# Side-chain swaps in a nanobody against a DUF3127 domain-containing protein

The site on this DUF3127 domain-containing protein mixes two kinds of chemistry. Leucine and phenylalanine side chains offer nonpolar surface, but they lie among lysines, acidic residues and exposed backbone groups. A binder has to cover the former without stripping the latter of water and leaving them unpaired.

All structures here are computer models of the target with a nanobody (VHH), and every outcome is predicted from them rather than measured.

Target sequence: MKNKITITGKISAILEKEYQGTKTTQVQFLMESDSKGIEVIKVKITKDEDKLKLFKDAIVSIPVSIVAVNGNLYYSQSDYMSVSNHTNKDTQK

Starting nanobody: QVQLVESGGGVVQPGRSLRLSCAASGFTFSSYSSGWYRQAPGKQRELVAKISSDGSQTNYADSVKGRFTISRDNSKNTMYLQMNSLKPEDTAVYYCAAYGTSGTRDSNTYWGQGTQVTVSS

Modelled complex:
Amino acid sequence: MKNKITITGKISAILEKEYQGTKTTQVQFLMESDSKGIEVIKVKITKDEDKLKLFKDAIVSIPVSIVAVNGNLYYSQSDYMSVSNHTNKDTQK
Amino acid sequence: QVQLVESGGGVVQPGRSLRLSCAASGFTFSSYSSGWYRQAPGKQRELVAKISSDGSQTNYADSVKGRFTISRDNSKNTMYLQMNSLKPEDTAVYYCAAYGTSGTRDSNTYWGQGTQVTVSS
């Protein structure tokens, strides 16, 4: 049985990063909580076909896995994402 | 019934330009984001450029920024890729792709059959 963690939110930024000579795409979300205020959640995109879905202000649901590196948590896309049915022009008909 | 048909590929010398077209039919193209992928032999397919359904947002791979321009004409159901200052590294099969926004009831990604671009001296 596989536990599936999904991050759902509005894309606030899309960055192309280079790590060890490899270019990767990172999506950033602003997440709000009563206890911590505003946090940036960063998700590495691993499904090349999903890059077509990434625009600022799009509302997406991204299945993720969590990787710990040197005590820091990183989110990495684990399956194909979906685009939410919401009111943004590019996410609504 | 959905179709995406690429055209405009060919063989050109380095430094020259090509303009690719992607003609869409069988769906309301203005409701779909769209983009160009390319695949060179022995390499993974990569996104080259993408454009939102209304054309208001565009993004490019770093390797083509400043040289390639994506655009669309929704009245003609057509997307374009203007490719300037072509390099041998741009040699690939170019595919147009389209993805429906959430309001289309269509979660599929559609692909064209591809058009060959070859840049060689």
């Amino acid at each position: 049985m596989k536990n599936k963690i999904t991050i759902t939110g509005k894309i606030s930024a899309i960055l192309e990063k280079e790590y060890q000579g490899t270019k990767t795409t990172q999506v950033q979300f602003l997440m709000e909580s009563d206890s911590k205020g505003i946090e940036v959640i960063k998700v590495k995109i691993t499904k090349d076909e999903d890059k077509l879905k990434l625009f600022k202000d799009a509302i997406v649901s991204i299945p993720v896995s969590i990787v710990a590196v040197n005590g820091n948590l990183y989110y990495s896309q684990s399956d194909y994402m979906s685009v939410s049915n919401h009111t943004n022009k590019d996410t609504q008909k | 019934q959905v179709q995406l048909v690429e055209s405009g590929g060919g063989v050109v010398q380095p430094g020259r330009s090509l303009r690719l077209s992607c003609a869409a039919s069988g769906f309301t193209f203005s409701s779909y984001s769209s983009g160009w992928y390319r695949q060179a032999p022995g390499k993974q397919r990569e996104l080259v450029a993408k454009i939102s359904s209304d054309g208001s947002q565009t993004n490019y791979a770093d390797s083509v920024k400043g040289r390639f321009t994506i655009s669309r004409d929704n009245s003609k159901n057509t997307m374009y890729l203007q490719m300037n200052s072509l390099k041998p590294e741009d040699t690939a099969v170019y595919y147009c792709a389209a993805y429906g926004t959430s309001g289309t009831r269509d979660s599929n990604t559609y692909w064209g059959q591809g058009t060959q671009v070859t840049v060689s001296s």

Numbering is sequential along each chain, not by an antibody scheme. Every swap is made in the binder, on the best design so far, called the template.

## G103M and T109D

The CDR3 swaps G103M and T109D are predicted to be harmful. In the template, G103 grazes target N85, and T109 grazes target L52 and K53. The variant has no reliable pose, so contacts cannot show whether lost glycine flexibility or added charge matters.

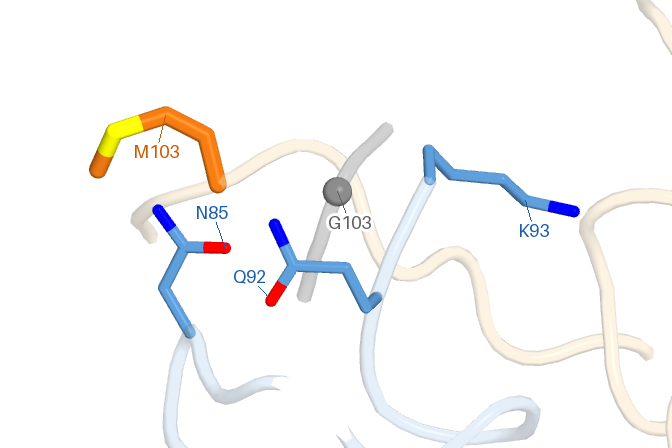
G103M is overlaid on the template's pose near target N85, Q92 and K93, with the old side chain gray, the new one orange and target residues blue. Throughout, dashed lines are the polar contacts of just the one model drawn; a bond that most other predictions lack is treated as absent in the text.

## Q57W, A98I and G103Y

With Q57W in CDR2 and A98I and G103Y in CDR3, the variant is expected to be a much weaker binder. Q57 originally lies against target F55 and hydrogen-bonds to the target K56 backbone, while A98 and G103 skim target L52 and N85. Three larger side chains may crowd the interface, but the variant cannot be placed with confidence.

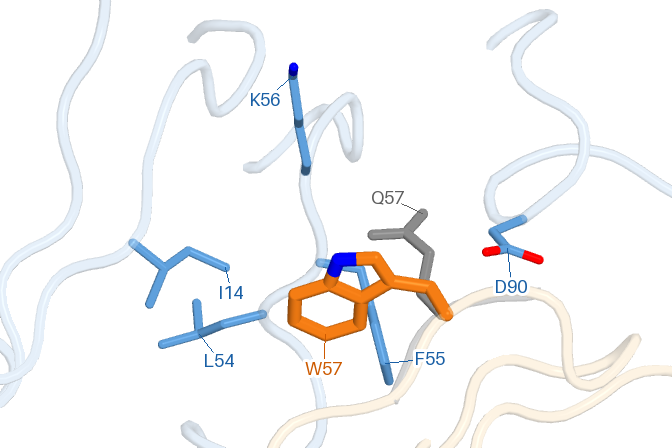
Q57W is overlaid on the template's pose near target L54, F55 and K56.

## Y99W, S102W and G103W

Y99W, S102W and G103W, all in CDR3, are predicted to destabilize the complex greatly. The template's Y99 rests on target L52, K53 and V83, and its S102 hydrogen-bonds to the target S84 backbone. No dependable pose emerges, possibly because the loop cannot accommodate three indole rings.

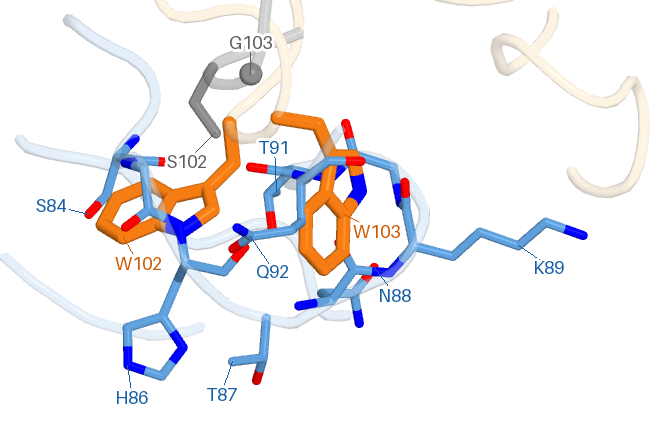
S102W and G103W appear on the template's pose beside target S84 through Q92.

## S33W and Q57Y

Pairing S33W in CDR1 with Q57Y gives a variant inferior by the score. Both original residues touch target F55. Aromatic replacements could in principle stack with that ring, but the model settles on no clear arrangement, which may reflect a lack of room.

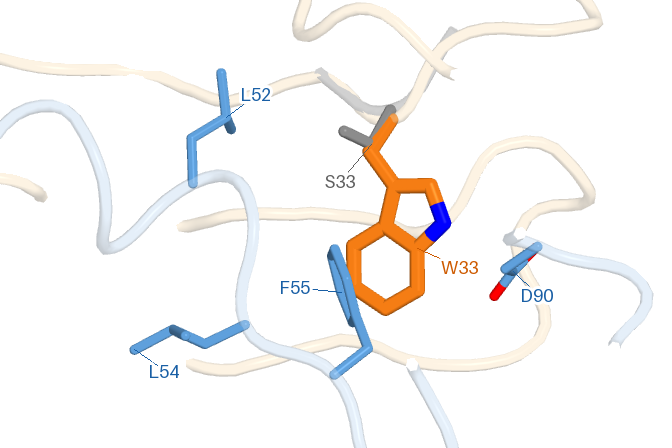
S33W is superimposed on the template's pose near target L52, L54 and F55.

## S33I and Q57Y

S33I with Q57Y is far inferior to the template by the score. The same contacts with target F55 are at stake, and the pose is again uncertain. Only position 33 differs from the preceding variant, so isoleucine fares worse than tryptophan here, and size alone is an unlikely explanation.

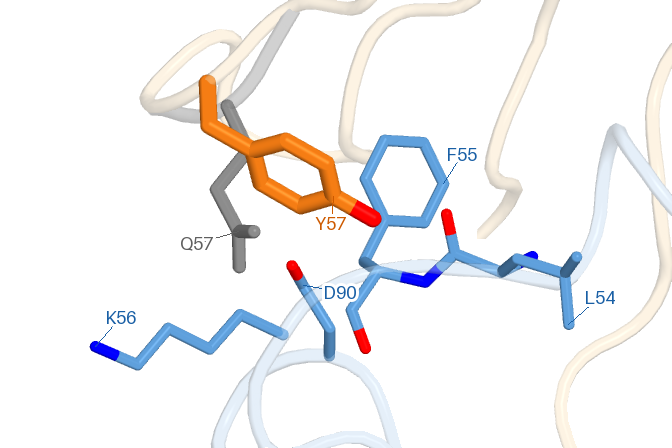
Q57Y is superimposed on the template's pose near target L54, F55 and K56.

## G35R, S102D and T109A

G35R in CDR1, with S102D and T109A in CDR3, is predicted to be very harmful. G35 lies just within reach of target L52, so arginine could force a bulky charge against nonpolar surface. Aspartate also lacks the hydroxyl that S102 offers the target S84 backbone. Without a trustworthy pose, both explanations are tentative.

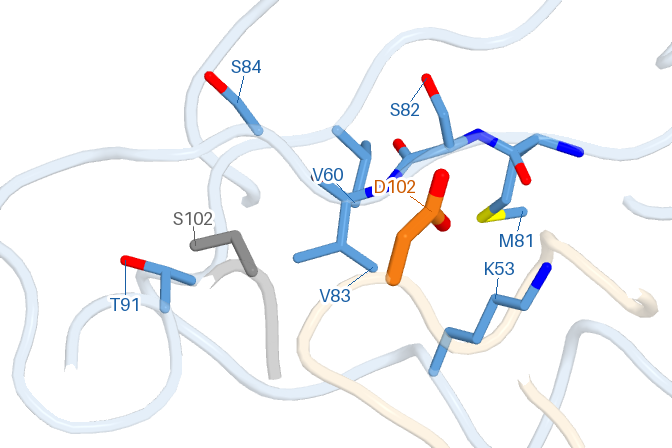
S102D appears on the template's pose near target S82, V83 and S84.

## S53Y, N59W and T101Y

S53Y and N59W in CDR2, with T101Y in CDR3, are predicted to stabilize the complex, and this variant becomes the template. Position 53 trades a hydrogen bond with target D90 for packing against H86. N59 only brushes target L54 and F55, whereas W59 lies against E16. Position 101, previously without a steady partner, meets target N85.

The pose shifts, and binder D54 no longer sits near the like charge of target D90. Broader packing and reduced repulsion may both contribute, but no single swap can be credited.

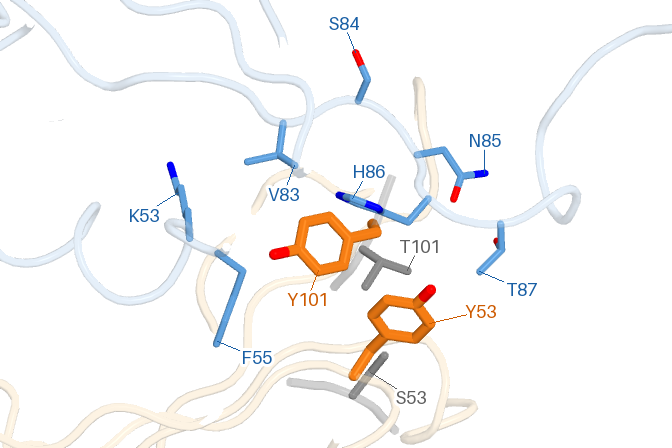
T101Y and S53Y are shown with target residues including F55, N85 and H86.

## Y99A

Y99A alone is expected to give a stronger binder and is carried forward. Alanine keeps the tyrosine's contacts with target L52 and K53 but gives up V83. Elsewhere, binder S33 gains a hydrogen bond to the target L52 backbone, and binder W111 gains one to target E49. Removing the ring plausibly lets the surrounding surface seat more closely.

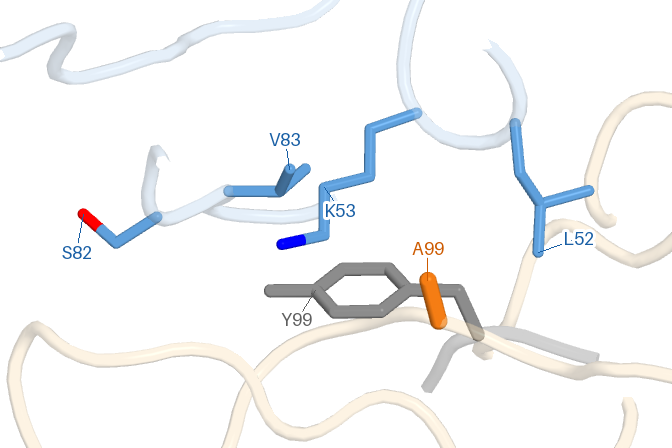
Y99A is shown with target L52, K53, S82 and V83.

## S34M and Y101T

S34M in CDR1 and the reversion Y101T are together superior by the score, and both enter the template. Position 34 grazes target L52 before and after, while position 101 goes from faint contact with target V83, S84 and N85 to V83 alone.

As the pose shifts, binder Q57 gains packing against target K56, although binder Y53 leaves target T87 and W111 loses its new hydrogen bond. Position 34 usually points into a nanobody's core, so methionine may support CDR1 from within, but its effect is not isolated.

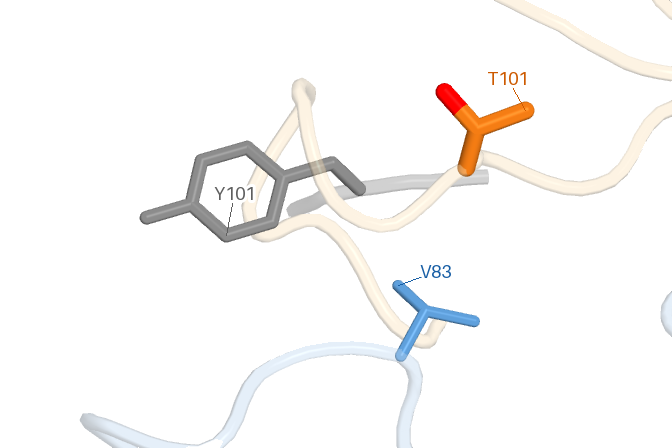
Y101T is shown near target V83, with the previous binder overlaid on the new pose.

## K50R, Q57Y and W59N

A much weaker binder is expected from the CDR2 swaps K50R, Q57Y and W59N. In the template, K50 hydrogen-bonds to the backbone of target K51 and L54 and lies against L52 and F55. Q57 engages target F55 and K56, and W59 meets target E16. Disturbing all three may explain why no convincing pose remains.

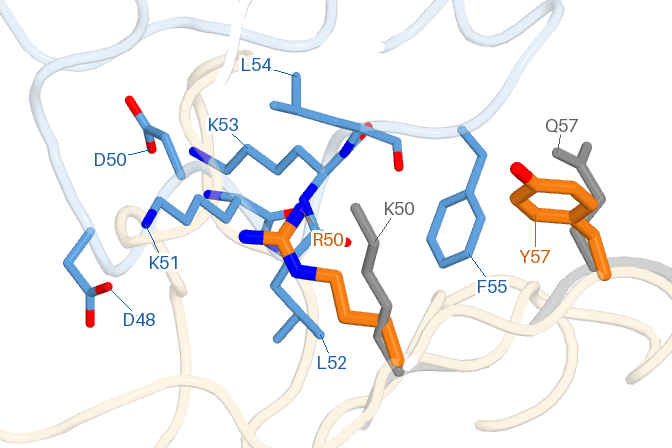
K50R and Q57Y are overlaid on the template's pose near target K51, L52, L54 and F55.

## M34N, Q57W and S107V

M34N, Q57W and S107V are predicted to be strongly destabilizing. In CDR3, S107 touches target S82 and hydrogen-bonds to target K53 and the V83 backbone. Valine removes its hydroxyl, tryptophan removes the Q57 amide, and asparagine makes a probably buried position polar. Any of these could matter, and the variant's placement is unresolved.

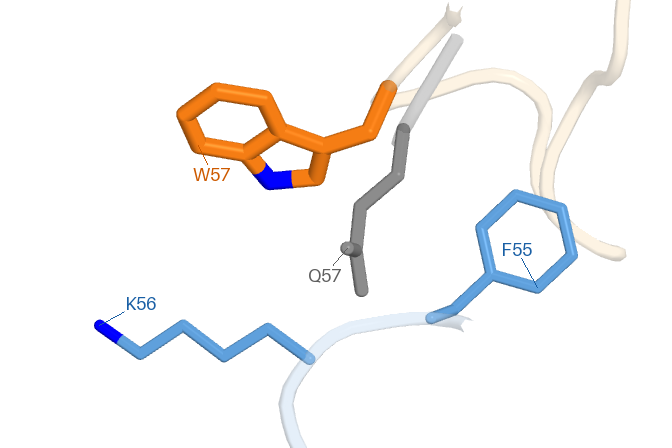
Q57W appears on the template's pose beside target F55 and K56.

## S52M and R105L

By the score, S52M in CDR2 with R105L in CDR3 is inferior. Methionine contacts target F55 as serine does, and position 105 has no steady target partner in either form. Binder S33 loses its hydrogen bond to the target L52 backbone, suggesting an indirect cost.

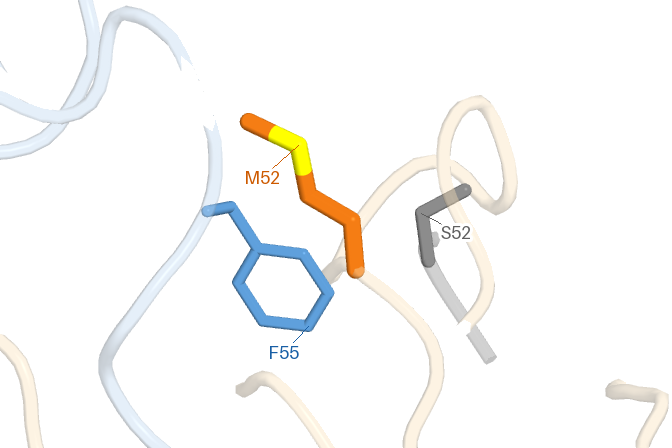
S52M is shown beside target F55.

## T101I

The single swap T101I is predicted to be harmful. Threonine's light contact with target V83 disappears and the pose shifts. New contacts form, including a salt bridge from binder R105 to target E49. They apparently fail to offset the loss of the S33 hydrogen bond, Q57's packing against target K56, and a salt bridge from binder R45 to target D48.

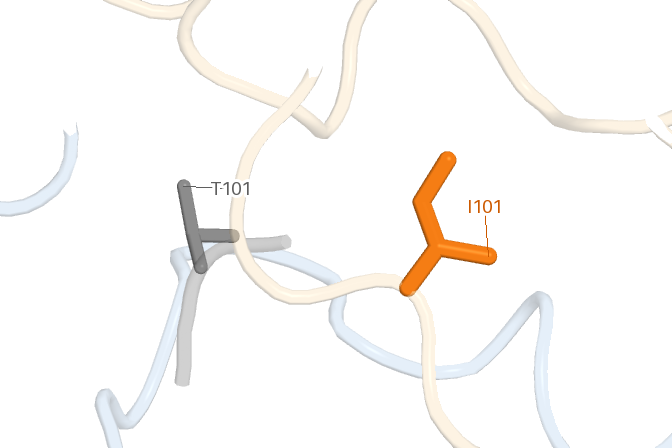
T101I is shown with the template overlaid on the new pose and no target residue close enough to draw.

## S33I, S52G and A97T

Combining S33I, S52G and A97T is expected to weaken binding greatly. I33 touches target L52, K53 and F55 but loses serine's hydrogen bond to the L52 backbone. G52 retains little contact with F55, and position 97 in CDR3 still only skims L52. The shifted pose also breaks the salt bridge between binder D62 and target K23. Added nonpolar contact seems a poor exchange for these interactions.

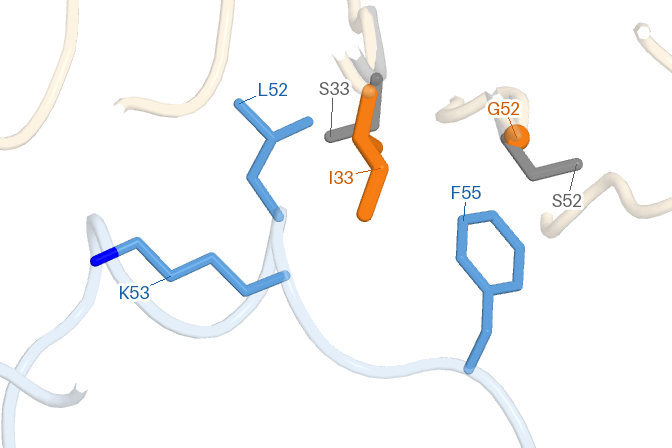
S33I and S52G are shown near target L52, K53 and F55, with the template overlaid on the new pose.

## A97V

A97V by itself is far inferior by the score. Valine presses against target L52, which alanine hardly reaches, and the pose moves. Binder Y37 loses its hydrogen bond to the target E49 backbone, Q57 its packing against target K56, and D62 its salt bridge with target K23. The branched side chain may act as a wedge.

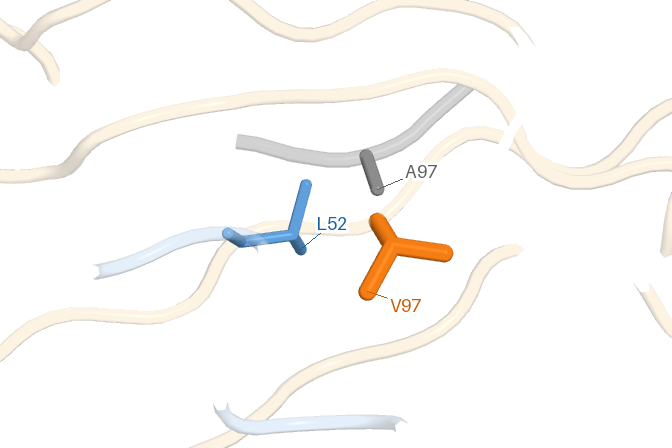
A97V is shown beside target L52.

## S52W

S52W is predicted to be harmless but no improvement, so the template stays. Tryptophan keeps the contact with target F55 and also reaches A58. Binder R45 loses its salt bridge with target D48, and binder T109 its packing against target E49, so gains and losses may cancel.

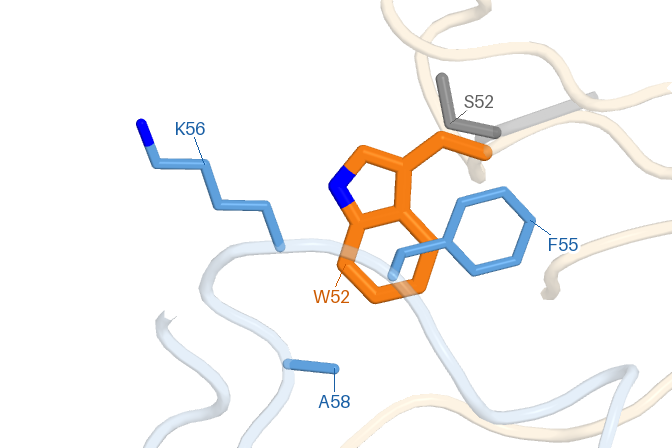
S52W is shown with target F55, K56 and A58.

## A99P, S102D and R105Y

The CDR3 swaps A99P, S102D and R105Y are predicted to destabilize the complex severely. P99 keeps target K53 but loses L52, D102 loses serine's faint contacts with target I59 and V83, and Y105 newly meets target S82. In the shifted pose, CDR1 gains contacts with target N85 and H86, while binder Y37 and R45 lose interactions with target D48. Proline may reshape the loop, though the swaps cannot be separated.

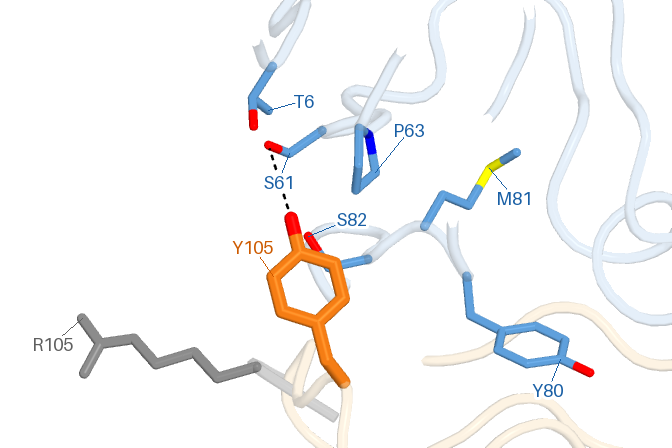
R105Y is shown near target Y80, M81 and S82, with the template overlaid on the new pose.

## M34W

M34W is expected to yield a much weaker binder. Either side chain makes only marginal contact with target L52. The R45 salt bridge to target D48 and Q57's packing against target K56 disappear, but these losses do not clearly explain so large an effect. Tryptophan may overfill the space beneath CDR1.

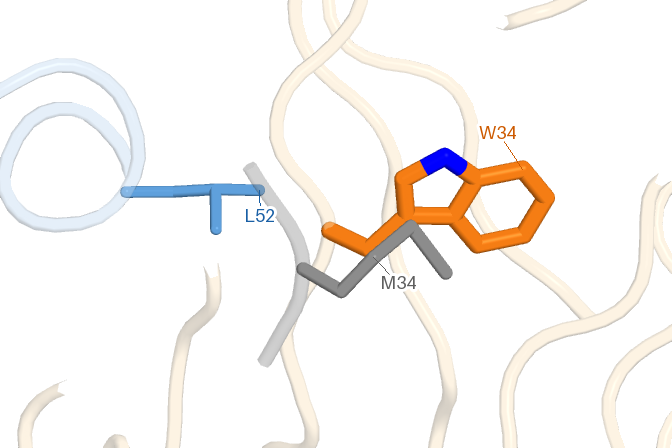
M34W is shown beside target L52.

## The final design and what the target favors

The best design carries S34M, S53Y, N59W and Y99A. It is far superior to the start by the score, and its interface is modelled with confidence.

Final nanobody: QVQLVESGGGVVQPGRSLRLSCAASGFTFSSYSMGWYRQAPGKQRELVAKISYDGSQTWYADSVKGRFTISRDNSKNTMYLQMNSLKPEDTAVYYCAAAGTSGTRDSNTYWGQGTQVTVSS

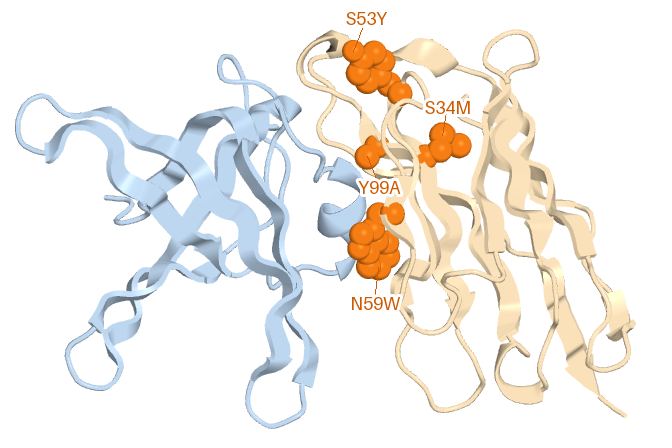
The final complex is shown with the target pale blue, the binder pale orange and side chains that differ from the start as orange spheres.

The predictions favor a binder that covers target L52 and F55 while hydrogen-bonding to the nearby backbone. Binder S33, K50 and Q57 combine these roles with polar side chains. Around them, framework Y37, R45 and W111 meet the target's acidic D48 and E49, W59 lies against target E16, D62 pairs with target K23, and S107 links target K53 and V83.

Single swaps support alanine at binder positions 97 and 99, methionine over tryptophan at 34, and threonine over isoleucine at 101. Position 52 tolerates tryptophan without benefit, and the aromatics at 53 and 59 are supported only as part of a group.

The predictions disfavor added bulk near target L52 and, in general, new packing gained at the expense of established hydrogen bonds. They also argue against an aromatic residue in place of binder Q57, although that change is only ever tested alongside others.